Antibody Fv variants against an ABC transporter ATP-binding protein

The target is an ABC transporter ATP-binding protein from Lachnospiraceae.

Target sequence: MVEDLAATCNQLAIMHKGSFLYAGSMKNLAEEAQGKIWVCKVPDEEKAREVERKYRITSKQYVAGGLQLRVISEIQPELECMSVSATLEDAYIYFTNRYNK

Starting Fv, numbered sequentially along each chain: VH: QVQLVESGGGVAQPGRSLRLSCAASGFTSSGGLMHWVRQAPGKGLEWVAGISLYYSPKYYTDSVKGRFTISRDNSRSTLYLDINSLRAEDTAVYYCARRLPSRRYGNYYLWGLGTLVTVSS VL: DIQVTQSPSSLSAFVGDRVTITCRASQGIYNQLNWYQQKPGRAPKLLISSASRLQRGVPSRFTASGSGTHFTLTISSLQPEDFATYYCQQNYDFSVWAFGGGTKVDIK

The two are predicted to dock like this:
């Protein structure tokens, strides 16, 4: 369970089990996740489930060319991927994912 | 310097076939999604086809399905477009485009210089 | 398939003018829109990625913004070298591209 602090002009803290996972600016939080967010293409739901077993997926979108998965990973997955900018939400998930497992 | 070089263009009669090639120069990357984009004289850009390394899916714009085949030679990092049953409306400059690997967010696409296909009687 | 529609199809302006080109997507594509410049006889050149990220070597007079379905490219002070055709391109489905119809910019 994670608590958010009310922001005072772009500051926040993320806590888990009584410990701070992050305390600082919202900008610095997003920077921690830069280079860790990938949008990856898979052909179908079966392959999407395989990816979900190996990686943290933050979204799944159906497109004409198949399925696109937003993946958090330290390195590019072995998939057709595009590196994308991390949002604050991506960064929050990235931090909590590192400390949960 | 990294470059893409298209070849195989030329003049052909309707109903004939051509093979276009796109070779990478200055790097040996075999990964990434590759595209063919064409531009008829005086017209805008039209995406034609794409191919992914992973799972080898192939994608085509509707107007070329059944006539065009995109393929790649993974060992040589070479992209092909086989154009069958040529029509006058296939006359265009054909570009290949390829995403370069990037450690920065904001991916970069490399484009070739284009090869001209002219279909005339 | 995702379609993008560009306007205007052409414009003429004086050197120093501010010009704006718009692009609309047939569905939400977040910020996954690219802008290209193409000069006659040349391959397209990527100017802007991810709706607003200026590519290296592109003059700061080029700016872009937008998200969802509505996007703009602005040249704040048009220069003679900006004579070109500009294309938007959806990259949300990055395996199936789509380009706008282009905007030809003529400098008076």
């Amino acid at each position: 369970m994670v608590e958010d602090l009310a922001a005072t002009c772009n500051q926040l803290a993320i806590m888990h089990k009584g410990s701070f996972l992050y305390a600082g600016s919202m900008k610095n939080l997003a920077e921690e996740a830069q280079g860790k967010i990938w949008v990856c293409k898979v052909p179908d739901e079966e392959k999407a489930r395989e990816v979900e077993r190996k990686y943290r997926i933050t979204s799944k979108q159906y497109v004409a060319g198949g399925l696109q998965l937003r993946v958090i990973s330290e390195i590019q997955p072995e998939l057709e991927c595009m590196s994308v900018s991390a949002t604050l939400e991506d960064a929050y998930i990235y931090f909590t994912n590192r400390y949960n497992k | 310097q990294v470059q893409l070089v298209e070849s195989g263009g030329g003049v052909a009669q309707p109903g004939r076939s051509l093979r276009l090639s796109c070779a990478a120069s200055g790097f040996t990357s075999s990964g990434g999604l590759m595209h063919w984009v064409r531009q008829a004289p005086g017209k805008g850009l039209e995406w034609v086809a794409g191919i992914s390394l992973y799972y080898s899916p192939k994608y085509y714009t509707d107007s070329v399905k059944g006539r065009f085949t995109i393929s790649r030679d993974n060992s040589r990092s070479t992209l092909y477009l086989d154009i069958n049953s040529l029509r006058a409306e296939d006359t265009a400059v054909y570009y290949c485009a390829r995403r370069l690997p990037s450690r920065r967010y904001g991916n970069y696409y490399l484009w070739g210089l284009g090869t001209l296909v002219t279909v005339s009687s | 398939d995702i379609q993008v529609t560009q306007s205007p199809s052409s414009l003429s302006a004086f050197v120093g003018d501010r010009v704006t080109i718009t692009c609309r997507a047939s569905q939400g594509i977040y910020n996954q829109l690219n802008w290209y410049q193409q000069k006659p006889g040349r391959a397209p050149k990527l100017l802007i990625s991810s709706a607003s990220r200026l590519q290296r070597g592109v003059p700061s007079r080029f700016t872009a913004s937008g998200s969802g379905t509505h996007f703009t490219l602005t040249i704040s002070s048009l220069q003679p070298e900006d004579f070109a055709t500009y294309y938007c391109q959806q990259n949300y489905d990055f395996s199936v591209w789509a380009f706008g119809g282009g905007t030809k910019v003529d400098i008076k």

All structures and binding outcomes here are predictions drawn from modeled interfaces, not measurements.

Following heavy R104->K + light N31->S + light Y92->F, the Fv is predicted to bind more strongly than the starting design. Light Y92, in CDR-L3, hydrogen bonds to target Q61. Phenylalanine gives up that bond, rests against target Q61 and V63, and keeps the backbone bond to target Q68. Light Y30 also gains contact with target R70, and light V96 with target A64. Neither heavy K104 nor light S31 holds a steady contact, so the nonpolar ring is the likeliest contributor, though it is not tested alone. This variant becomes the working design.

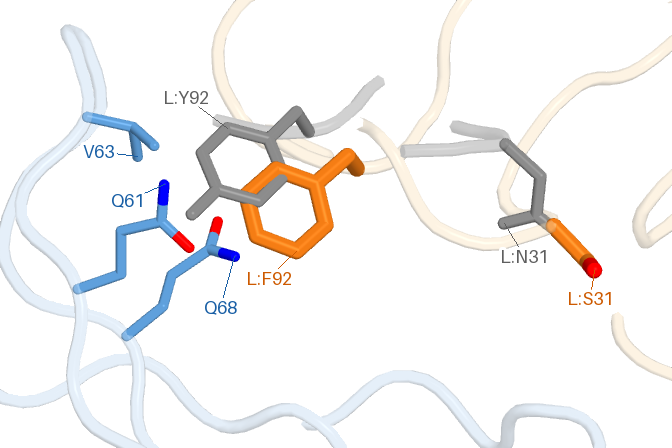
Light Y92->F and light N31->S with target Q61, V63 and Q68, showing old side chains in gray, new ones in orange and target residues in blue. The close-ups each come from a single predicted structure, whose polar contacts are dashed; the text follows the consensus of the predictions, so the two can differ.

Once light Q32->Y + light S50->Y + light D93->M is introduced, the Fv becomes a much weaker binder in the prediction, with no reliable placement on the target. In the working design, light Q32 lies against target V84 and light S50 grazes target S85. Light D93 forms a salt bridge with target K41 and hydrogen bonds to the backbone of target A64 and G65. Methionine cannot replace those polar interactions, and the tyrosines may add crowding. The mutations are dropped.

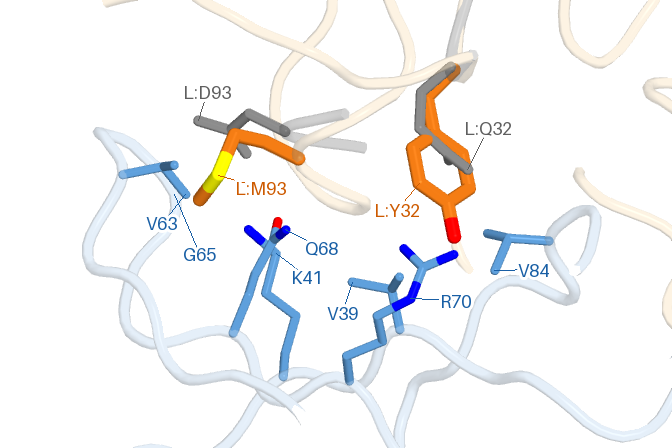
Light D93->M and light Q32->Y, overlaid on the earlier pose, with target K41, V63, G65 and V84.

The variant with light S50->N + light F94->Y + light S95->D is probably a far worse binder, by prediction. Its bound arrangement is uncertain, leaving only the old contacts as a guide. Both serines are marginal, whereas light F94 nestles among target V39, K41, Q68, E80, C81 and M82. A hydroxyl may be hard to bury there, and the new aspartate may be repelled by target E80. The working design stands.

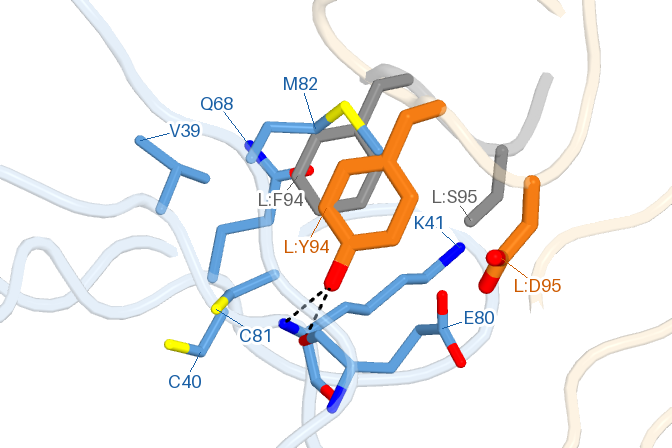
Light F94->Y and light S95->D with target V39, K41, Q68, E80 and M82.

Following light N91->F + light F92->W + light F94->W, the Fv is expected to bind far more weakly. Before the change, light N91 just reaches target M82, light F92 covers target Q61 and V63, and light F94 sits beside target V39 and M82. Afterward, no dependable complex emerges. Three larger side chains plausibly overfill the space around CDR-L3, and none is kept.

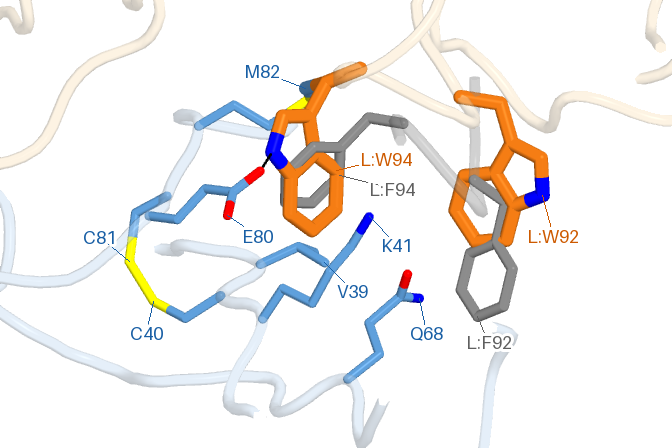
Light F94->W and light F92->W with target V39, K41, Q68, C81 and M82.

With heavy Y54->D + heavy R99->H + light S50->A in place, the Fv becomes a weaker predicted binder. Heavy Y54 lies along target E78, L79 and E80, an acidic stretch that aspartate hardly reaches and is likely to repel. Heavy H99 still touches target M82 but lacks the arginine's salt bridge to target E80 and its bond to the backbone of target C81. Light A50 loses a faint contact with target S85. The Fv shifts, and target E80 trades its hydrogen bond with heavy S52 for bonds with heavy Y59 and light S95. The variant is set aside.

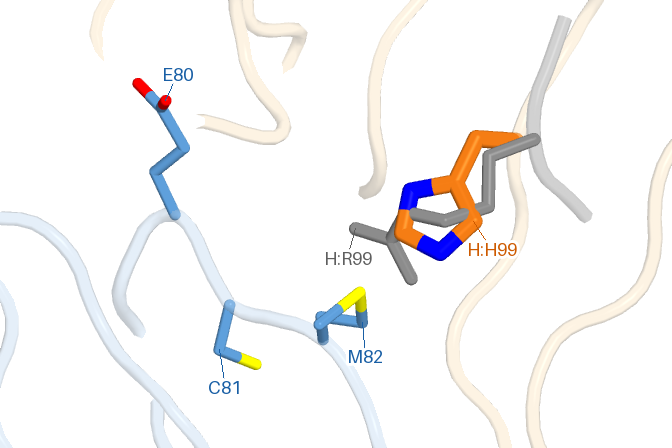
Heavy R99->H with target E80, C81 and M82.

Heavy Y54->A + heavy Y55->F + light D93->A is computed to give a far worse binder. No trustworthy structure results, but the alanines remove both the ring that lies along target E78 to E80 and the carboxylate that pairs with target K41. Heavy Y55, beside target P43 and K47, loses its hydroxyl too. Any of these losses could matter, and the working design is unchanged.

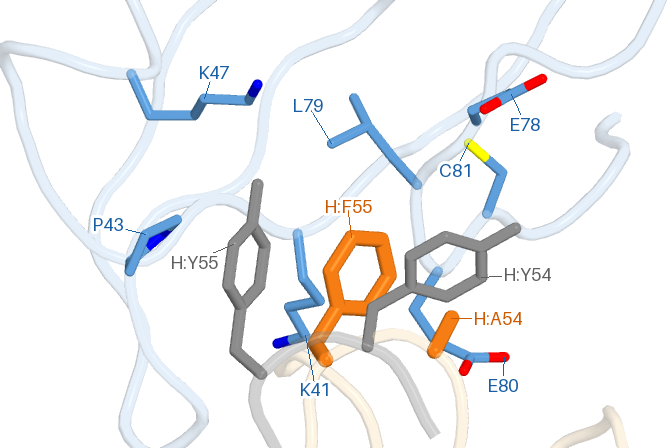
Heavy Y55->F and heavy Y54->A, overlaid on the earlier pose, with target P43, K47, E78, L79 and E80.

Following heavy Y55->F + heavy R103->D + light F92->Y, predicted binding is weaker. Heavy F55 stays against target P43 and K47 and adds L79, while heavy position 103 has no lasting contact in either form. Light Y92 keeps target Q61 and Q68 but leaves V63. Heavy Y105 gains a hydrogen bond to target E31, yet light-chain contacts with target R70, G65 and C81 disappear. This agrees with a preference for phenylalanine at light 92, although the missing hydroxyl at heavy 55 could also be responsible. Nothing carries forward.

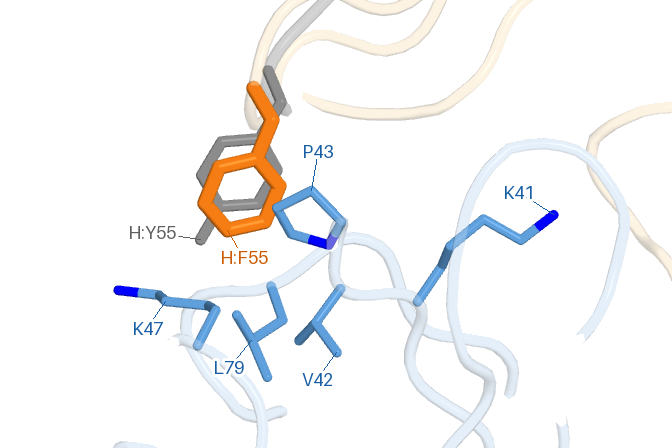
Heavy Y55->F with target K41, V42, P43, K47 and L79.

Once heavy S56->G is introduced, the modeled Fv is neither a clearly tighter nor a clearly weaker binder. Neither serine nor glycine engages the target steadily from this CDR-H2 position, which suggests that the side chain contributes little. The working design keeps serine.

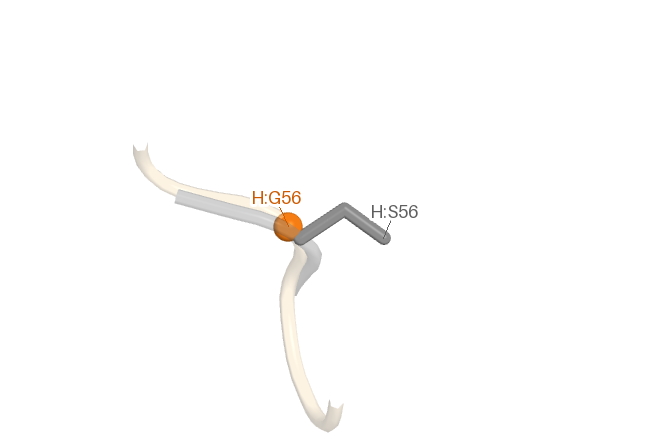
Heavy S56->G, with no target residue near enough to draw.

Heavy Y55->L probably makes a worse binder, according to the prediction. Tyrosine reaches target P43 and K47, but leucine reaches only P43. Light F92 also loses target V63, and light D93 its bond to the backbone of target G65. A shorter, branched side chain seems a poor substitute for the flat ring and its polar tip, so tyrosine stays.

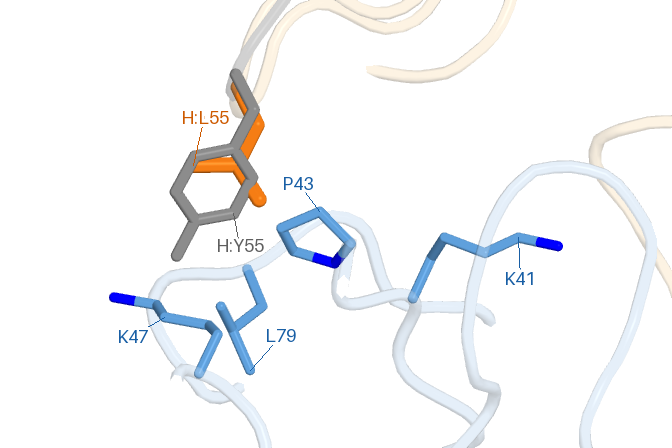
Heavy Y55->L with target K41, P43, K47 and L79.

Following heavy S52->L, the Fv is predicted to bind more strongly. Serine hydrogen bonds to target E80, whereas leucine leans on target K41 and E80, presumably along the hydrocarbon parts of their side chains. The backbone of heavy Y54 now bonds to target E80, and the salt bridge from heavy R99 is lost. Added packing and a replacement hydrogen bond appear to outweigh the losses. Heavy L52 enters the working design.

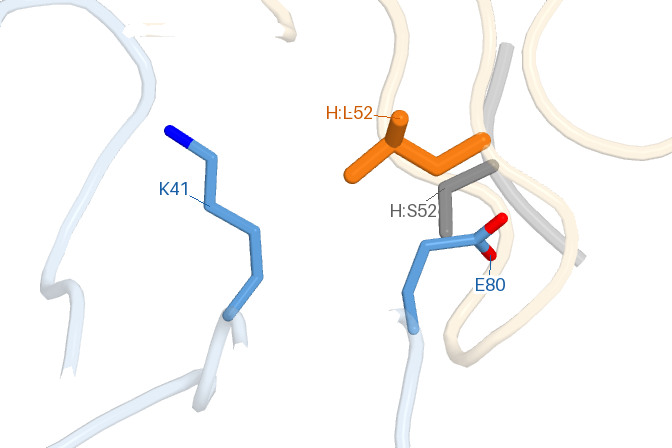
Heavy S52->L with target K41 and E80.

Once heavy L33->G + heavy L52->S + heavy S56->G is introduced, expected binding remains about the same. Heavy G33 gives up a slight contact with target E80, heavy S52 regains its hydrogen bond to that glutamate while leaving target K41, and heavy G56 stays out of contact. New bonds link heavy S30 to target Q76, heavy G31 to target C81, and heavy Y54 to the backbone of target E78. These seem to offset the loss of the backbone bonds from heavy L53 and Y54 to target E80, and of the contact between heavy Y55 and target P43. The variant is not adopted.

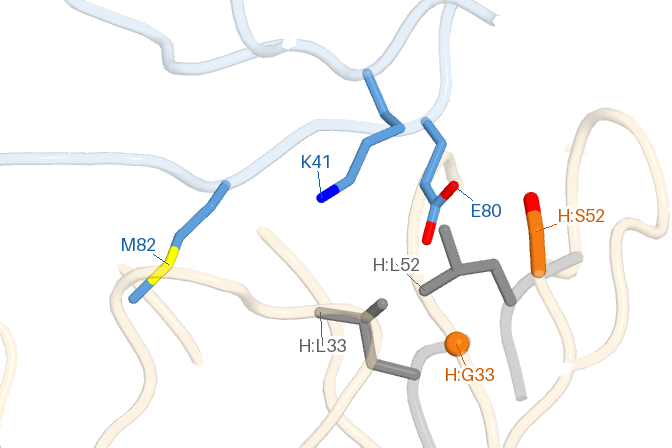
Heavy L52->S and heavy L33->G with target K41, E80 and M82.

Heavy Y54->R + heavy Y59->Q + light N91->R yields what is predicted to be a far worse binder. The mutations remove two rings, heavy Y54 along target E78 to E80 and heavy Y59, which touches target G65 and bonds to its backbone. They also put a long, charged side chain at light 91, near the nonpolar target M82. Arginine at heavy 54 might seem suited to the glutamates, but without a credible complex its effect cannot be separated from the others. All three are discarded.

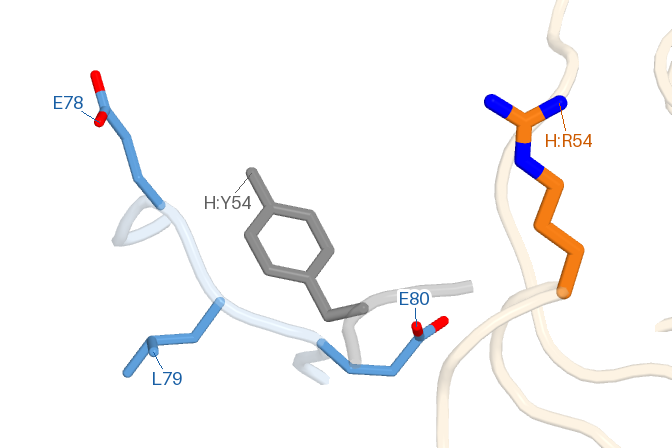
Heavy Y54->R, overlaid on the earlier pose, with target E78, L79 and E80.

Following heavy Y55->N, the Fv is computed to bind more weakly. Tyrosine touches target P43, while asparagine finds no stable partner. Its neighbors loosen as well: heavy L53 loses its backbone bond to target E80, and heavy Y54 lifts off target E78 and L79. A small polar group apparently cannot keep CDR-H2 seated as the ring does. Tyrosine is retained.

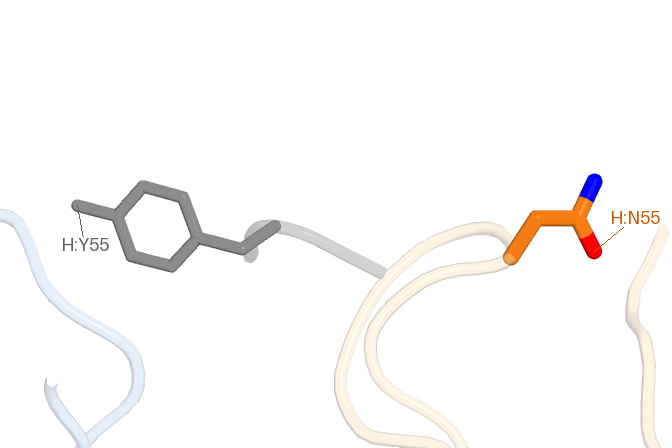
Heavy Y55->N, with the old binder overlaid on the new pose and no target residue near enough to draw.

Once heavy L33->G + heavy L52->S + heavy P57->S is introduced, the Fv becomes a tighter predicted binder. Heavy G33 again loses its faint contact with target E80, and the heavy S52 hydroxyl bonds to that glutamate in place of the backbone of heavy L53 and Y54. Heavy Y54 bonds to the backbone of target E78. Heavy Y55 moves against target K41 and E80 and bonds to the K41 backbone. Heavy position 57 has no steady contact before or after, yet the same two companion mutations were neutral when joined to heavy S56->G. Removing the rigid proline may therefore let the loop settle differently, at least in this combination. This variant becomes the working design.

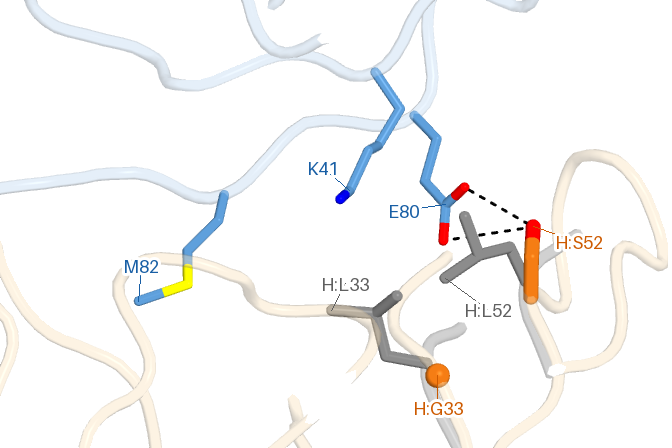
Heavy L52->S and heavy L33->G beside target K41, E80 and M82.

The variant with heavy S57->D + heavy Y105->R + light D93->S is expected to be a far worse binder, and it cannot be placed with confidence. Heavy S57 has no regular partner, but heavy Y105 covers target Q34 and G35, and light D93 engages target K41, V63, A64 and G65. Serine cannot supply the salt bridge to target K41, which is one plausible cause alongside the lost ring and the new charges. The working design is kept.

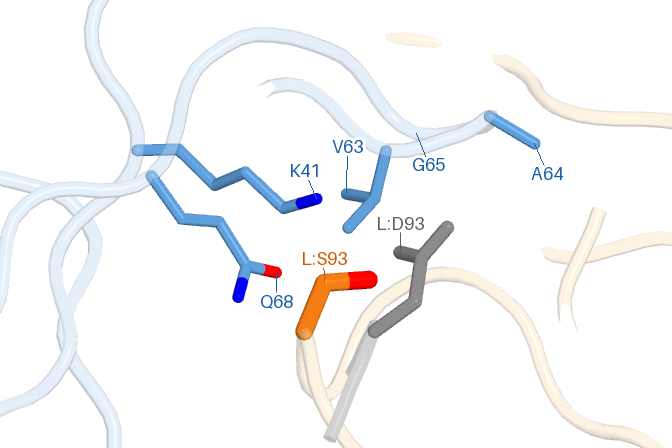
Light D93->S, overlaid on the earlier pose, with target K41, V63, A64, G65 and Q68.

Following heavy Y55->F, the Fv is predicted to bind far more weakly. Only a hydroxyl is removed, but the bond to the backbone of target K41 goes with it, and the ring moves to target V42, P43, K47 and L79. Heavy N107 loses its bond to the backbone of target S83, and light Y30 leaves target R70 and T87. New contacts, including a restored salt bridge from heavy R99 to target E80, do not compensate. The hydroxyl appears to fix the ring in a position that supports the wider interface, and the mutation is not kept.

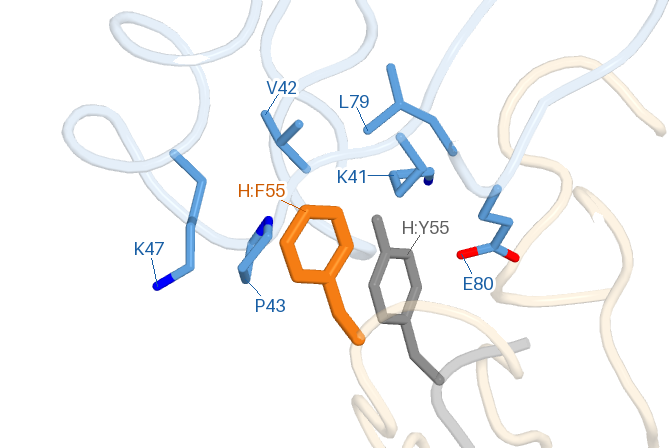
Heavy Y55->F with target K41, V42, P43, K47, L79 and E80.

The best design overall carries heavy L33->G + heavy P57->S + heavy R104->K + light N31->S + light Y92->F, with heavy 52 back at its original serine. Its interface is modeled with confidence, and it is predicted to bind far better than the starting Fv.

Final sequence: VH: QVQLVESGGGVAQPGRSLRLSCAASGFTSSGGGMHWVRQAPGKGLEWVAGISLYYSSKYYTDSVKGRFTISRDNSRSTLYLDINSLRAEDTAVYYCARRLPSRKYGNYYLWGLGTLVTVSS VL: DIQVTQSPSSLSAFVGDRVTITCRASQGIYSQLNWYQQKPGRAPKLLISSASRLQRGVPSRFTASGSGTHFTLTISSLQPEDFATYYCQQNFDFSVWAFGGGTKVDIK

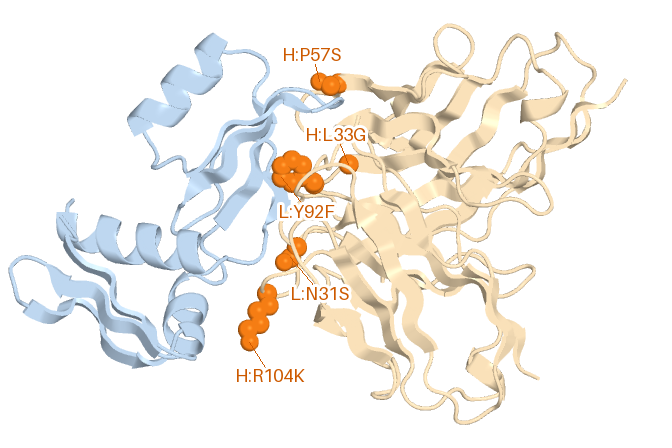
The whole final complex, with the target in pale blue, the binder in pale orange and side chains that differ from the start as orange spheres.

On the light chain, the predictions favor an aspartate between two phenylalanines in CDR-L3. Light F92 covers target Q61 and V63, light D93 pairs with target K41 and bonds to the backbone of target A64 and G65, and light F94 fills the patch around target V39, C81 and M82. Every variant replacing light D93 or F94 fares far worse, although each carries other mutations too.

On the heavy chain, they favor tyrosines at 54 and 55, whose rings lie against the target while their hydroxyls can reach its backbone. The evidence is clearest at heavy 55, where leucine, asparagine and phenylalanine each weaken predicted binding on their own. Target E80 seems to need a hydrogen-bond donor, such as heavy S52, more than a salt bridge, and that serine does best alongside heavy G33 and S57. Heavy R99 and N107 flank target M82 and bond to the neighboring backbone, while heavy Y59, heavy Y105 and light Y30 add aromatic packing. The predictions argue against enlarging the CDR-L3 side chains together, removing the charge at light 93, placing acidic groups near target E78 and E80, or giving up either the ring or the hydroxyl of heavy Y55.